Target, an N-acetyltransferase domain-containing protein from Actinocatenispora: MSDRLRLDEVVATDADRLYAALTDPAMSDETRSPFRSLAGTTLWVGHRVDDRDSHGLCSYLLRDRDTGELVGVCGVRLGQAAAEPELGYRIAARYRRRGLATEAAAAVVDECRNAGLRRVWASIRPDNIASRRVVEQLGMRLAATDQDNSGPLHRYTVEL

Starting design, a 91-residue minibinder: MSEEERRRARLRARLEILRARLRAALERDGGGSPVARRLFREIEFLIDAPPSDEESYLFLLRAIEIMIEFLSRGLDPDRLYDEIYREDEFD

In silico complex, binder last:
Amino acid sequence: MSDRLRLDEVVATDADRLYAALTDPAMSDETRSPFRSLAGTTLWVGHRVDDRDSHGLCSYLLRDRDTGELVGVCGVRLGQAAAEPELGYRIAARYRRRGLATEAAAAVVDECRNAGLRRVWASIRPDNIASRRVVEQLGMRLAATDQDNSGPLHRYTVEL
Amino acid sequence: MSEEERRRARLRARLEILRARLRAALERDGGGSPVARRLFREIEFLIDAPPSDEESYLFLLRAIEIMIEFLSRGLDPDRLYDEIYREDEFD
Repeated sequence: MSDRLRLDEVVATDADRLYAALTDPAMSDETRSPFRSLAGTTLWVGHRVDDRDSHGLCSYLLRDRDTGELVGVCGVRLGQAAAEPELGYRIAARYRRRGLATEAAAAVVDECRNAGLRRVWASIRPDNIASRRVVEQLGMRLAATDQDNSGPLHRYTVEL
Repeated sequence: MSEEERRRARLRARLEILRARLRAALERDGGGSPVARRLFREIEFLIDAPPSDEESYLFLLRAIEIMIEFLSRGLDPDRLYDEIYREDEFD
């Protein structure tokens, strides 16, 4: 449960509204965000719906409880490490730096705990200070370091 | 034809060439992994009902190129979505 946010399950018809809310013209060309294009957003939505249908792992639209405006997304997908849930989120630019990512992620982690899952992971670029603060506020700890084609990747985890 | 229309036409033509190459690569590799097959099916749907924005064509081109590279190098197909995009980029 989130004080400021309503969490609505992502469904296949959400791609256009998510693209409109989450695309950011200031994104650099090196950004690999799915929300840079409608095609990327559509594939992301399809992948998240499939994770729910196949594995019971949910992702949510985040809506402001007072206005109904789309604030972002947050949820879990099947992660690469031991096939355990991996947390992800994206907050629309105009809603950032208000603690909304932490609030949404805490609600998702609580859902995972209530469902009996043992652990949640998050993968964060070392220079992404904002996301590092989010996962630390959730009580997650750095558990591993990794590399991918975009550089170093820090893997955080919390036992539930 | 405007420069923008000419560029879009070139992007579309390249996309069709890469779609055919990816299909052939998947067939040579026993149809590909479940992840690769699903991703290819979704990409084909988007090509057939194309979005209007140029960034979508660039995204699809990059996604197909990554998939072809993974198949040719025998890389782990479970990493395809992570290589194509990152969803935790901003809070």

The site had a helical face and a more charged region beside it. The binder's second and third helices lay against target Ala39, Gly40, Thr42 and Leu43, while its fourth helix and tail ran past target Trp44 toward Arg32, Arg77, Arg90 and Arg125. All structures and binding outcomes here were computed, and none was measured in the lab. Each design was compared with the best so far, the reference, which was initially the starting design.

The first design changed arginine 38 to leucine in the second helix, where the arginine formed a salt bridge with target Asp50. Predicted binding was essentially unchanged, and the reference stayed. Leu38 only grazed Asp50, suggesting that this charge pair contributed little.

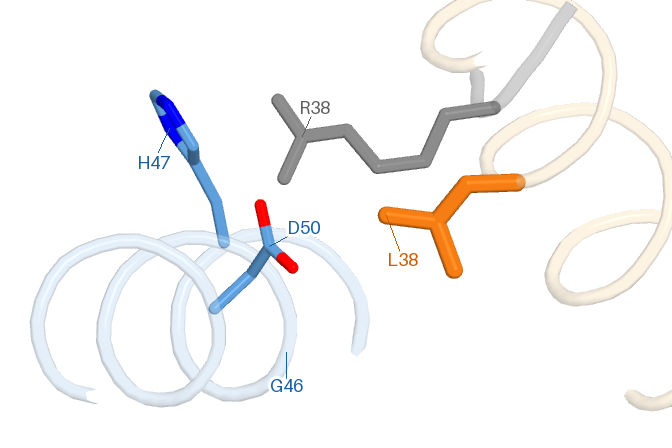
Arginine 38 to leucine near target His47 and Asp50, with the old side chain gray, the new one orange and target residues blue. Only one of the repeated predictions is pictured each time, with dashes for its possible hydrogen bonds; the description keeps to bonds found in a majority of the models.

One turn along, glutamate 42, which rested on target Leu43, was changed to tyrosine. This was predicted to be neutral and was not kept. The ring touched target Leu43 and Gly46, but binder Leu46 lost contact with Leu43, so gains and losses may have cancelled.

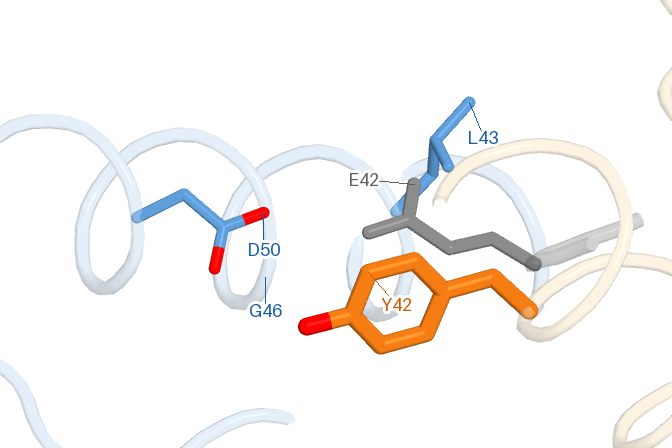
Glutamate 42 to tyrosine, with target Leu43, Gly46 and Asp50.

Glutamate 83 to glutamine came next. In the fourth helix, the glutamate had a salt bridge and a backbone hydrogen bond with target Arg32, and a hydrogen bond with target Asn149. Predicted affinity held about level, leaving the reference in place. Gln83 kept the hydrogen bonds without the salt bridge, so the charge seemed dispensable.

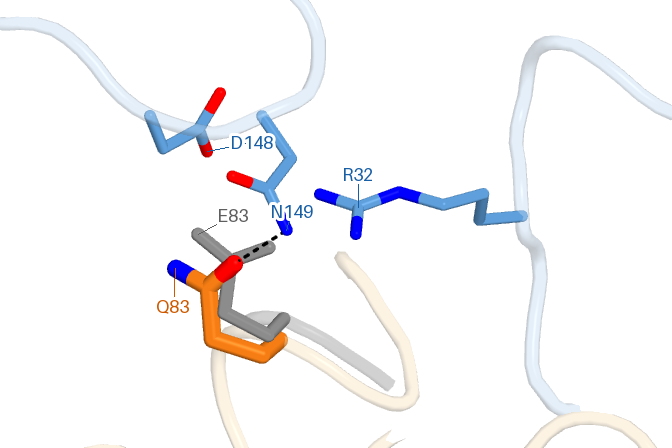
Glutamate 83 to glutamine, with target Arg32, Asp148 and Asn149.

In the third helix, phenylalanine 59 was changed to tyrosine. Its ring had lain across target Ala39, Gly40 and Leu43. The modelled interaction got much weaker. The binder shifted, Tyr59 retained only Ala39, and binder Leu46 came away from the target helix. Glycine lets a ring approach the backbone closely, and that snug fit probably left little room for an added hydroxyl.

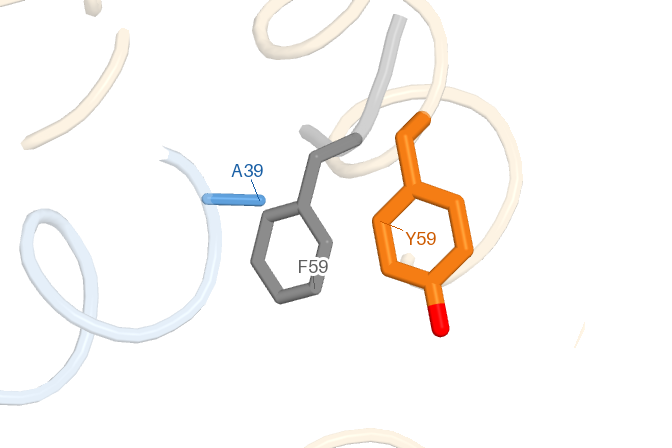
Phenylalanine 59 to tyrosine near target Ala39, with the old binder overlaid on the variant's pose.

Another design changed glutamate 83, the partner of target Arg32 and Asn149, to alanine. It was expected to be a stronger binder and became the reference. Ala83 kept only the backbone hydrogen bond to Arg32, while binder Tyr85 gained a hydrogen bond to target His47. Since glutamine had been neutral, removing the charge was probably not enough. A short, helix-favoring side chain may have let this segment settle better.

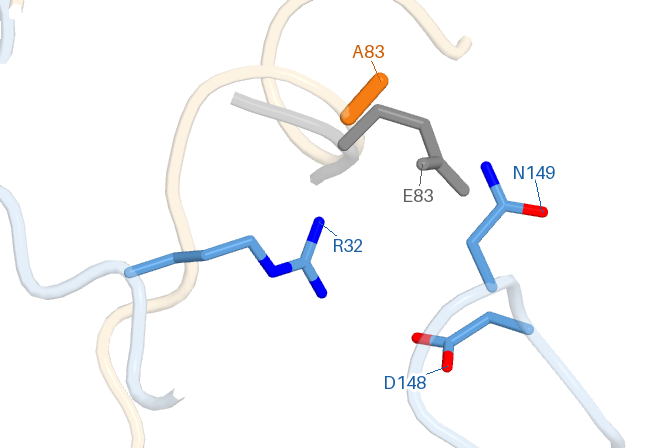
Glutamate 83 to alanine, with target Arg32, Asp148 and Asn149.

With Ala83 carried forward, phenylalanine 59, still on target Ala39, Gly40 and Leu43, was changed to leucine. Predicted affinity fell sharply, and the binder could not be placed reliably. Leucine is hydrophobic but branched, so the patch appeared to need the flat shape of the ring as well as its nonpolar character.

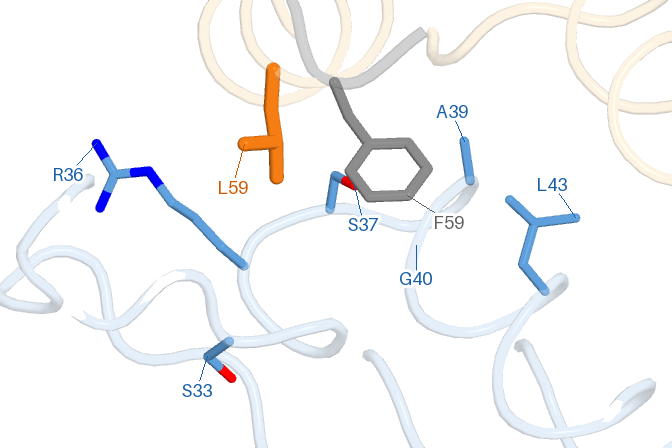
Phenylalanine 59 to leucine, overlaid on the reference pose near target Ala39, Gly40 and Leu43.

Leucine 39 to arginine was combined with arginine 62 to asparagine. The leucine, in the second helix, brushed target Leu43, and the arginine, in the third, had no consistent partner. Predicted binding was reduced. Arg39 only skimmed target His47 and Asp50, Asn62 found no partner, and hydrogen bonds from binder Asp53 and Asp82 were lost. Neither change could be blamed individually.

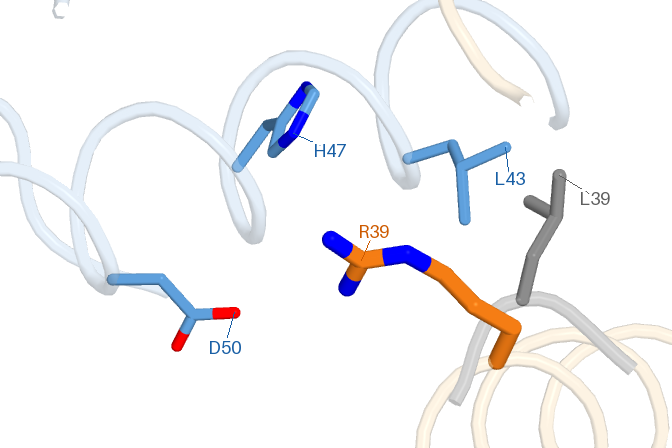
Leucine 39 to arginine, with target Leu43, His47 and Asp50.

The next design changed aspartate 78 to phenylalanine and aspartate 88 to tyrosine. Asp78, in the fourth helix, lightly touched target Gln80, while Asp88, in the tail, formed a salt bridge with target Arg125. The pair was predicted to be strongly deleterious. Phe78 met target Leu78 and Tyr88 met target Gly88, but the binder moved and lost hydrogen bonds to target Arg32 and Leu38. Trading small acids for bulky rings may have suited this arginine-rich region poorly.

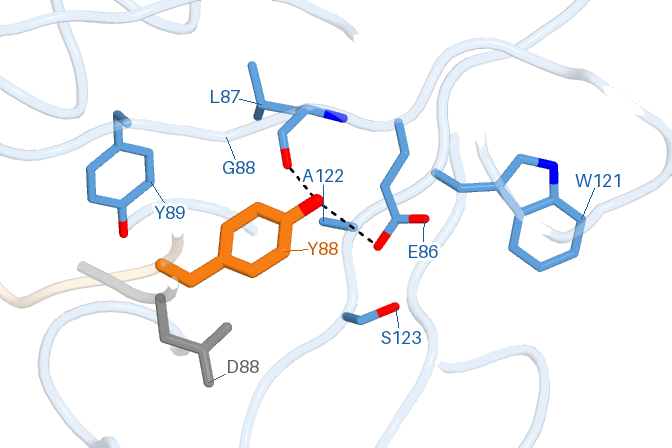
Aspartate 88 to tyrosine, with target Glu86, Gly88, Tyr89 and Ser123.

Leucine 46 to phenylalanine enlarged a second-helix residue that sat against target Ala39, Thr42 and Leu43. This design was expected to be a weaker binder. Phe46 touched the same residues, but binder Glu42 lost target Leu43 and binder Asp82 lost its hydrogen bond to target Arg32. The extra bulk may have disturbed how the neighboring helices sat.

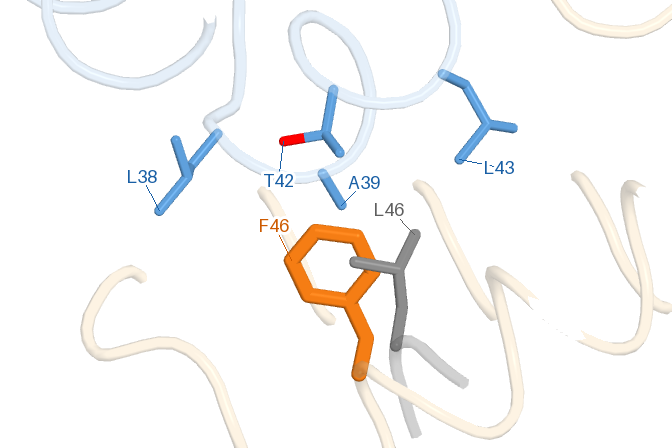
Leucine 46 to phenylalanine, with target Ala39, Thr42 and Leu43.

Aspartate 53, in the loop before the third helix, was changed to threonine. It had been hydrogen-bonded to the backbone of target Leu38. Predicted binding dropped steeply, and no dependable binding mode emerged. Aspartate often caps the start of a helix and can accept a bond from a backbone amide, and branched threonine may have fitted this junction badly.

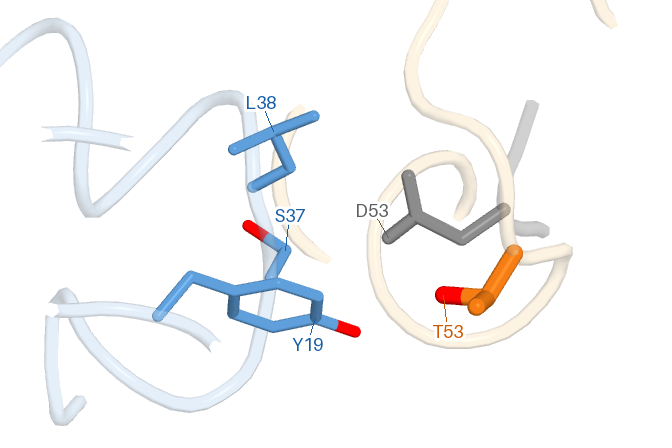
Aspartate 53 to threonine, overlaid on the reference pose near target Tyr19, Ser37 and Leu38.

In the tail, arginine 86 to isoleucine was paired with phenylalanine 90 to histidine. Arg86 had a backbone-to-backbone hydrogen bond with target Arg32, a salt bridge with target Glu86 and a contact with target Leu153, though it lay near the like charges of target Arg77 and Arg125. Phe90 leaned on target Arg96. The modelled interaction became far weaker. The binder took a different position, with neither new residue in lasting contact. The tail seemed to help set the orientation, although the two changes were not separated.

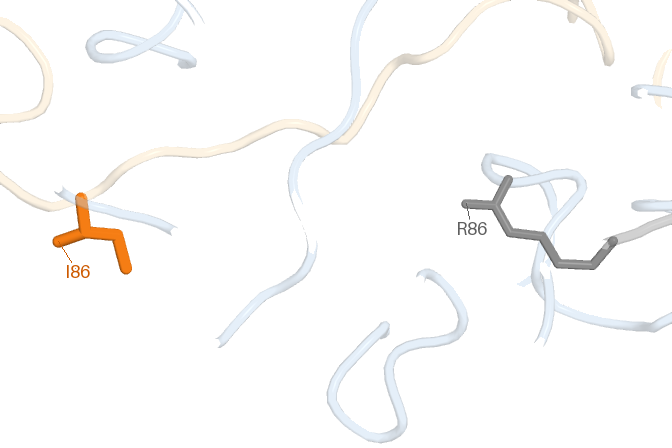
Arginine 86 to isoleucine, with the old binder overlaid on the variant's pose and no target residue near enough to draw.

Phenylalanine 59 to tyrosine was then joined by aspartate 91 to glutamate. The ring had covered target Ala39, Gly40 and Leu43, and the terminal aspartate had touched target Ala101. Predicted affinity fell. Tyr59 exchanged Ala39 for target Pro34, while Glu91 hydrogen-bonded to the backbone of target Gly99 and Ala101 and reached Ala130 and Val134. The loss was milder than with tyrosine alone, but the reference now also carried Ala83, so the glutamate could not be credited.

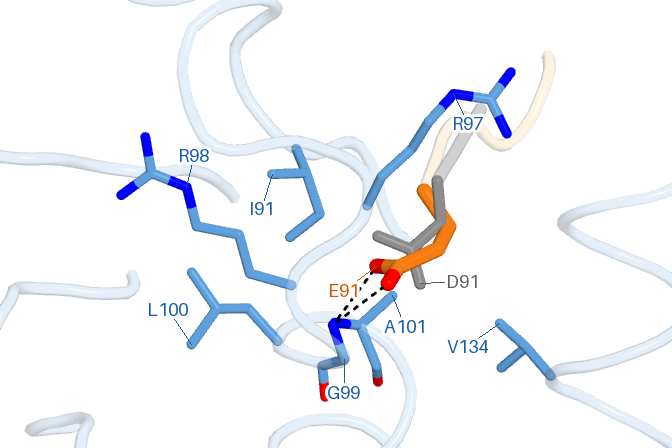
Aspartate 91 to glutamate, with target Gly99, Ala101 and Val134.

Leucine 60 to tyrosine and tyrosine 85 to glutamate were made together. Leu60, in the third helix, touched target Ala39. Tyr85, in the tail, rested on target Pro34 and Trp44 and hydrogen-bonded to His47. The result was expected to be a much weaker binder. Glu85 gained a salt bridge with target Arg48 but left Pro34. Tyr60 stayed on Ala39, which binder Ser56 no longer lay against. Lost aromatic packing, crowding around Ala39, or both could have been responsible.

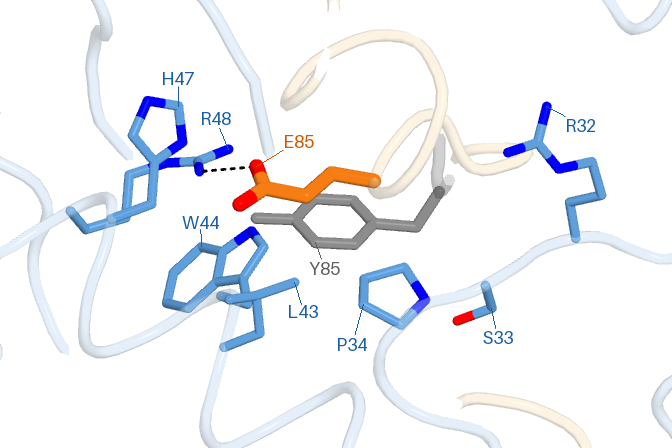
Tyrosine 85 to glutamate, with target Pro34, Trp44, His47 and Arg48.

Arginine 62, which lacked a regular target partner, was changed to tyrosine. The change was predicted to be neutral and was not retained. Tyr62 lay against target Arg32 and hydrogen-bonded to it, but these added contacts brought no evident benefit.

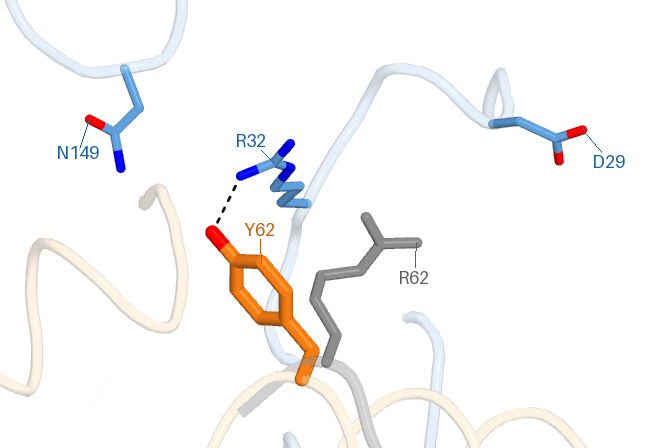
Arginine 62 to tyrosine, with target Asp29, Arg32 and Asn149.

A further design combined leucine 39 to isoleucine with phenylalanine 59 to leucine. Leu39 had been at the edge of target Leu43, and Phe59 on target Ala39, Gly40 and Leu43. Predicted binding was greatly reduced, with no convincing arrangement of the complex. Leu59 alone had done the same, so it was the likely cause, and Ile39 offered no rescue.

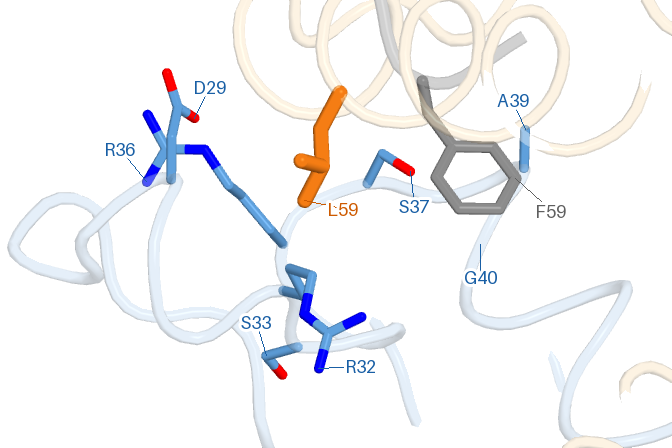
Phenylalanine 59 to leucine, overlaid on the reference pose near target Arg36, Ala39 and Gly40.

Leucine 46 to phenylalanine was paired with aspartate 53 to arginine, altering the residue on target Ala39, Thr42 and Leu43 and the one bonded to the backbone of target Leu38. The combination was predicted to be highly deleterious, and the binder's placement was uncertain. Phe46 alone had cost less, which suggested further harm from Arg53 and agreed with the sensitivity seen with threonine.

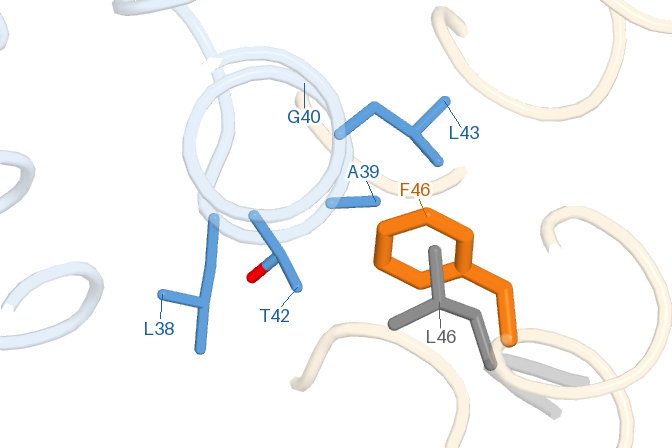
Leucine 46 to phenylalanine, overlaid on the reference pose near target Ala39, Thr42 and Leu43.

Glutamate 42 to histidine was made along with phenylalanine 90 to arginine. The glutamate had touched target Leu43, and the phenylalanine target Arg96. Predicted affinity rose, and this design became the reference. His42 lay on target Leu43 and Gly46 and hydrogen-bonded to target Asp50. The binder's Arg90 kept Arg96, formed a salt bridge with target Glu30 and made a backbone-to-backbone hydrogen bond with target Ile91, despite sitting near the target's own Arg90. Both new residues plausibly helped by pairing with an acid while still packing, but their shares were unknown. Binder Asp53 lost its bond to target Leu38, so that bond alone did not explain the earlier sensitivity at position 53.

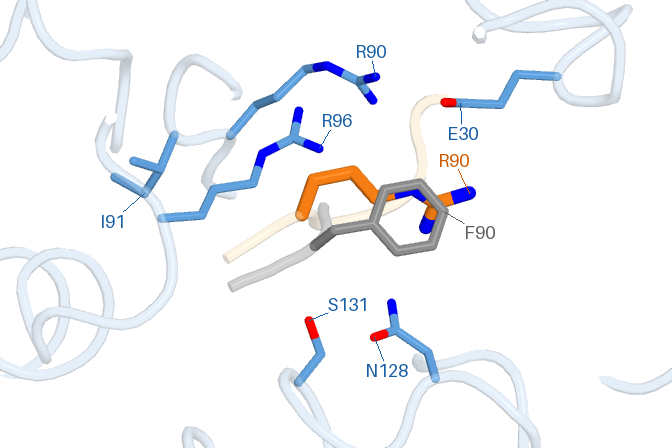
Phenylalanine 90 to arginine, with target Glu30, Arg90, Ile91 and Arg96.

On this reference, glutamate 69 was changed to arginine at a third-helix position with no stable target contact. The modelled interaction got weaker. Arg69 scarcely reached target Asn149, while binder Asp82 and Arg86 lost their backbone hydrogen bonds to target Arg32. Added positive charge may have been unfavorable near this basic region, though the new contact itself explained little.

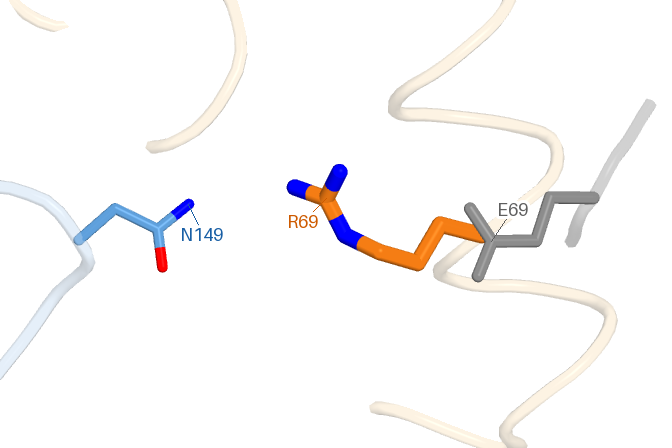
Glutamate 69 to arginine, with target Asn149.

The best design overall carried glutamate 42 to histidine, glutamate 83 to alanine and phenylalanine 90 to arginine. It had a confidently modelled interface and was expected to be a stronger binder than the starting design.

Final design: MSEEERRRARLRARLEILRARLRAALERDGGGSPVARRLFRHIEFLIDAPPSDEESYLFLLRAIEIMIEFLSRGLDPDRLYDAIYREDERD

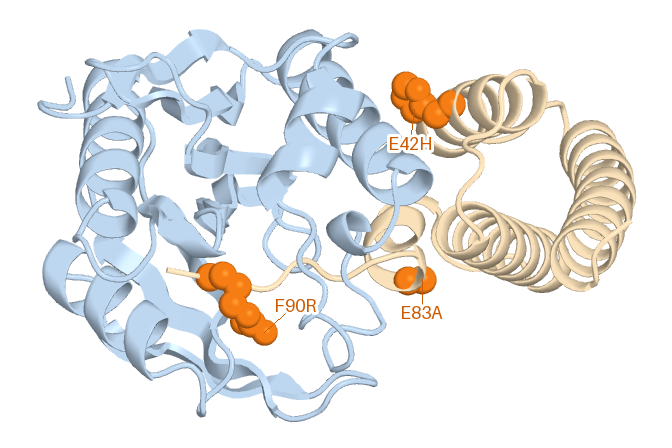
The whole final complex, with the target pale blue, the binder pale orange and side chains that differ from the start as orange spheres.

For this target, the predictions favored a closely fitted nonpolar core over target Ala39, Gly40 and Leu43, with phenylalanine at binder position 59 and leucine at 46. They also favored aspartate at 53 and a small residue, alanine, at 83, where the backbone alone bonded to target Arg32. Histidine at 42 and arginine at 90 were favored as a pair, reaching target Asp50 and Glu30. Evidence from paired changes supported, less firmly, keeping leucine at 60, an aromatic Tyr85 on target Pro34 and Trp44, Arg86 beside target Arg32, and an acidic Asp88 facing target Arg125. Positions 38 and 62 tolerated the single changes tried. The changes to avoid, by these predictions, were a hydroxyl or a loss of the ring at 59, extra bulk at 46, replacement of Asp53, and arginine at 69.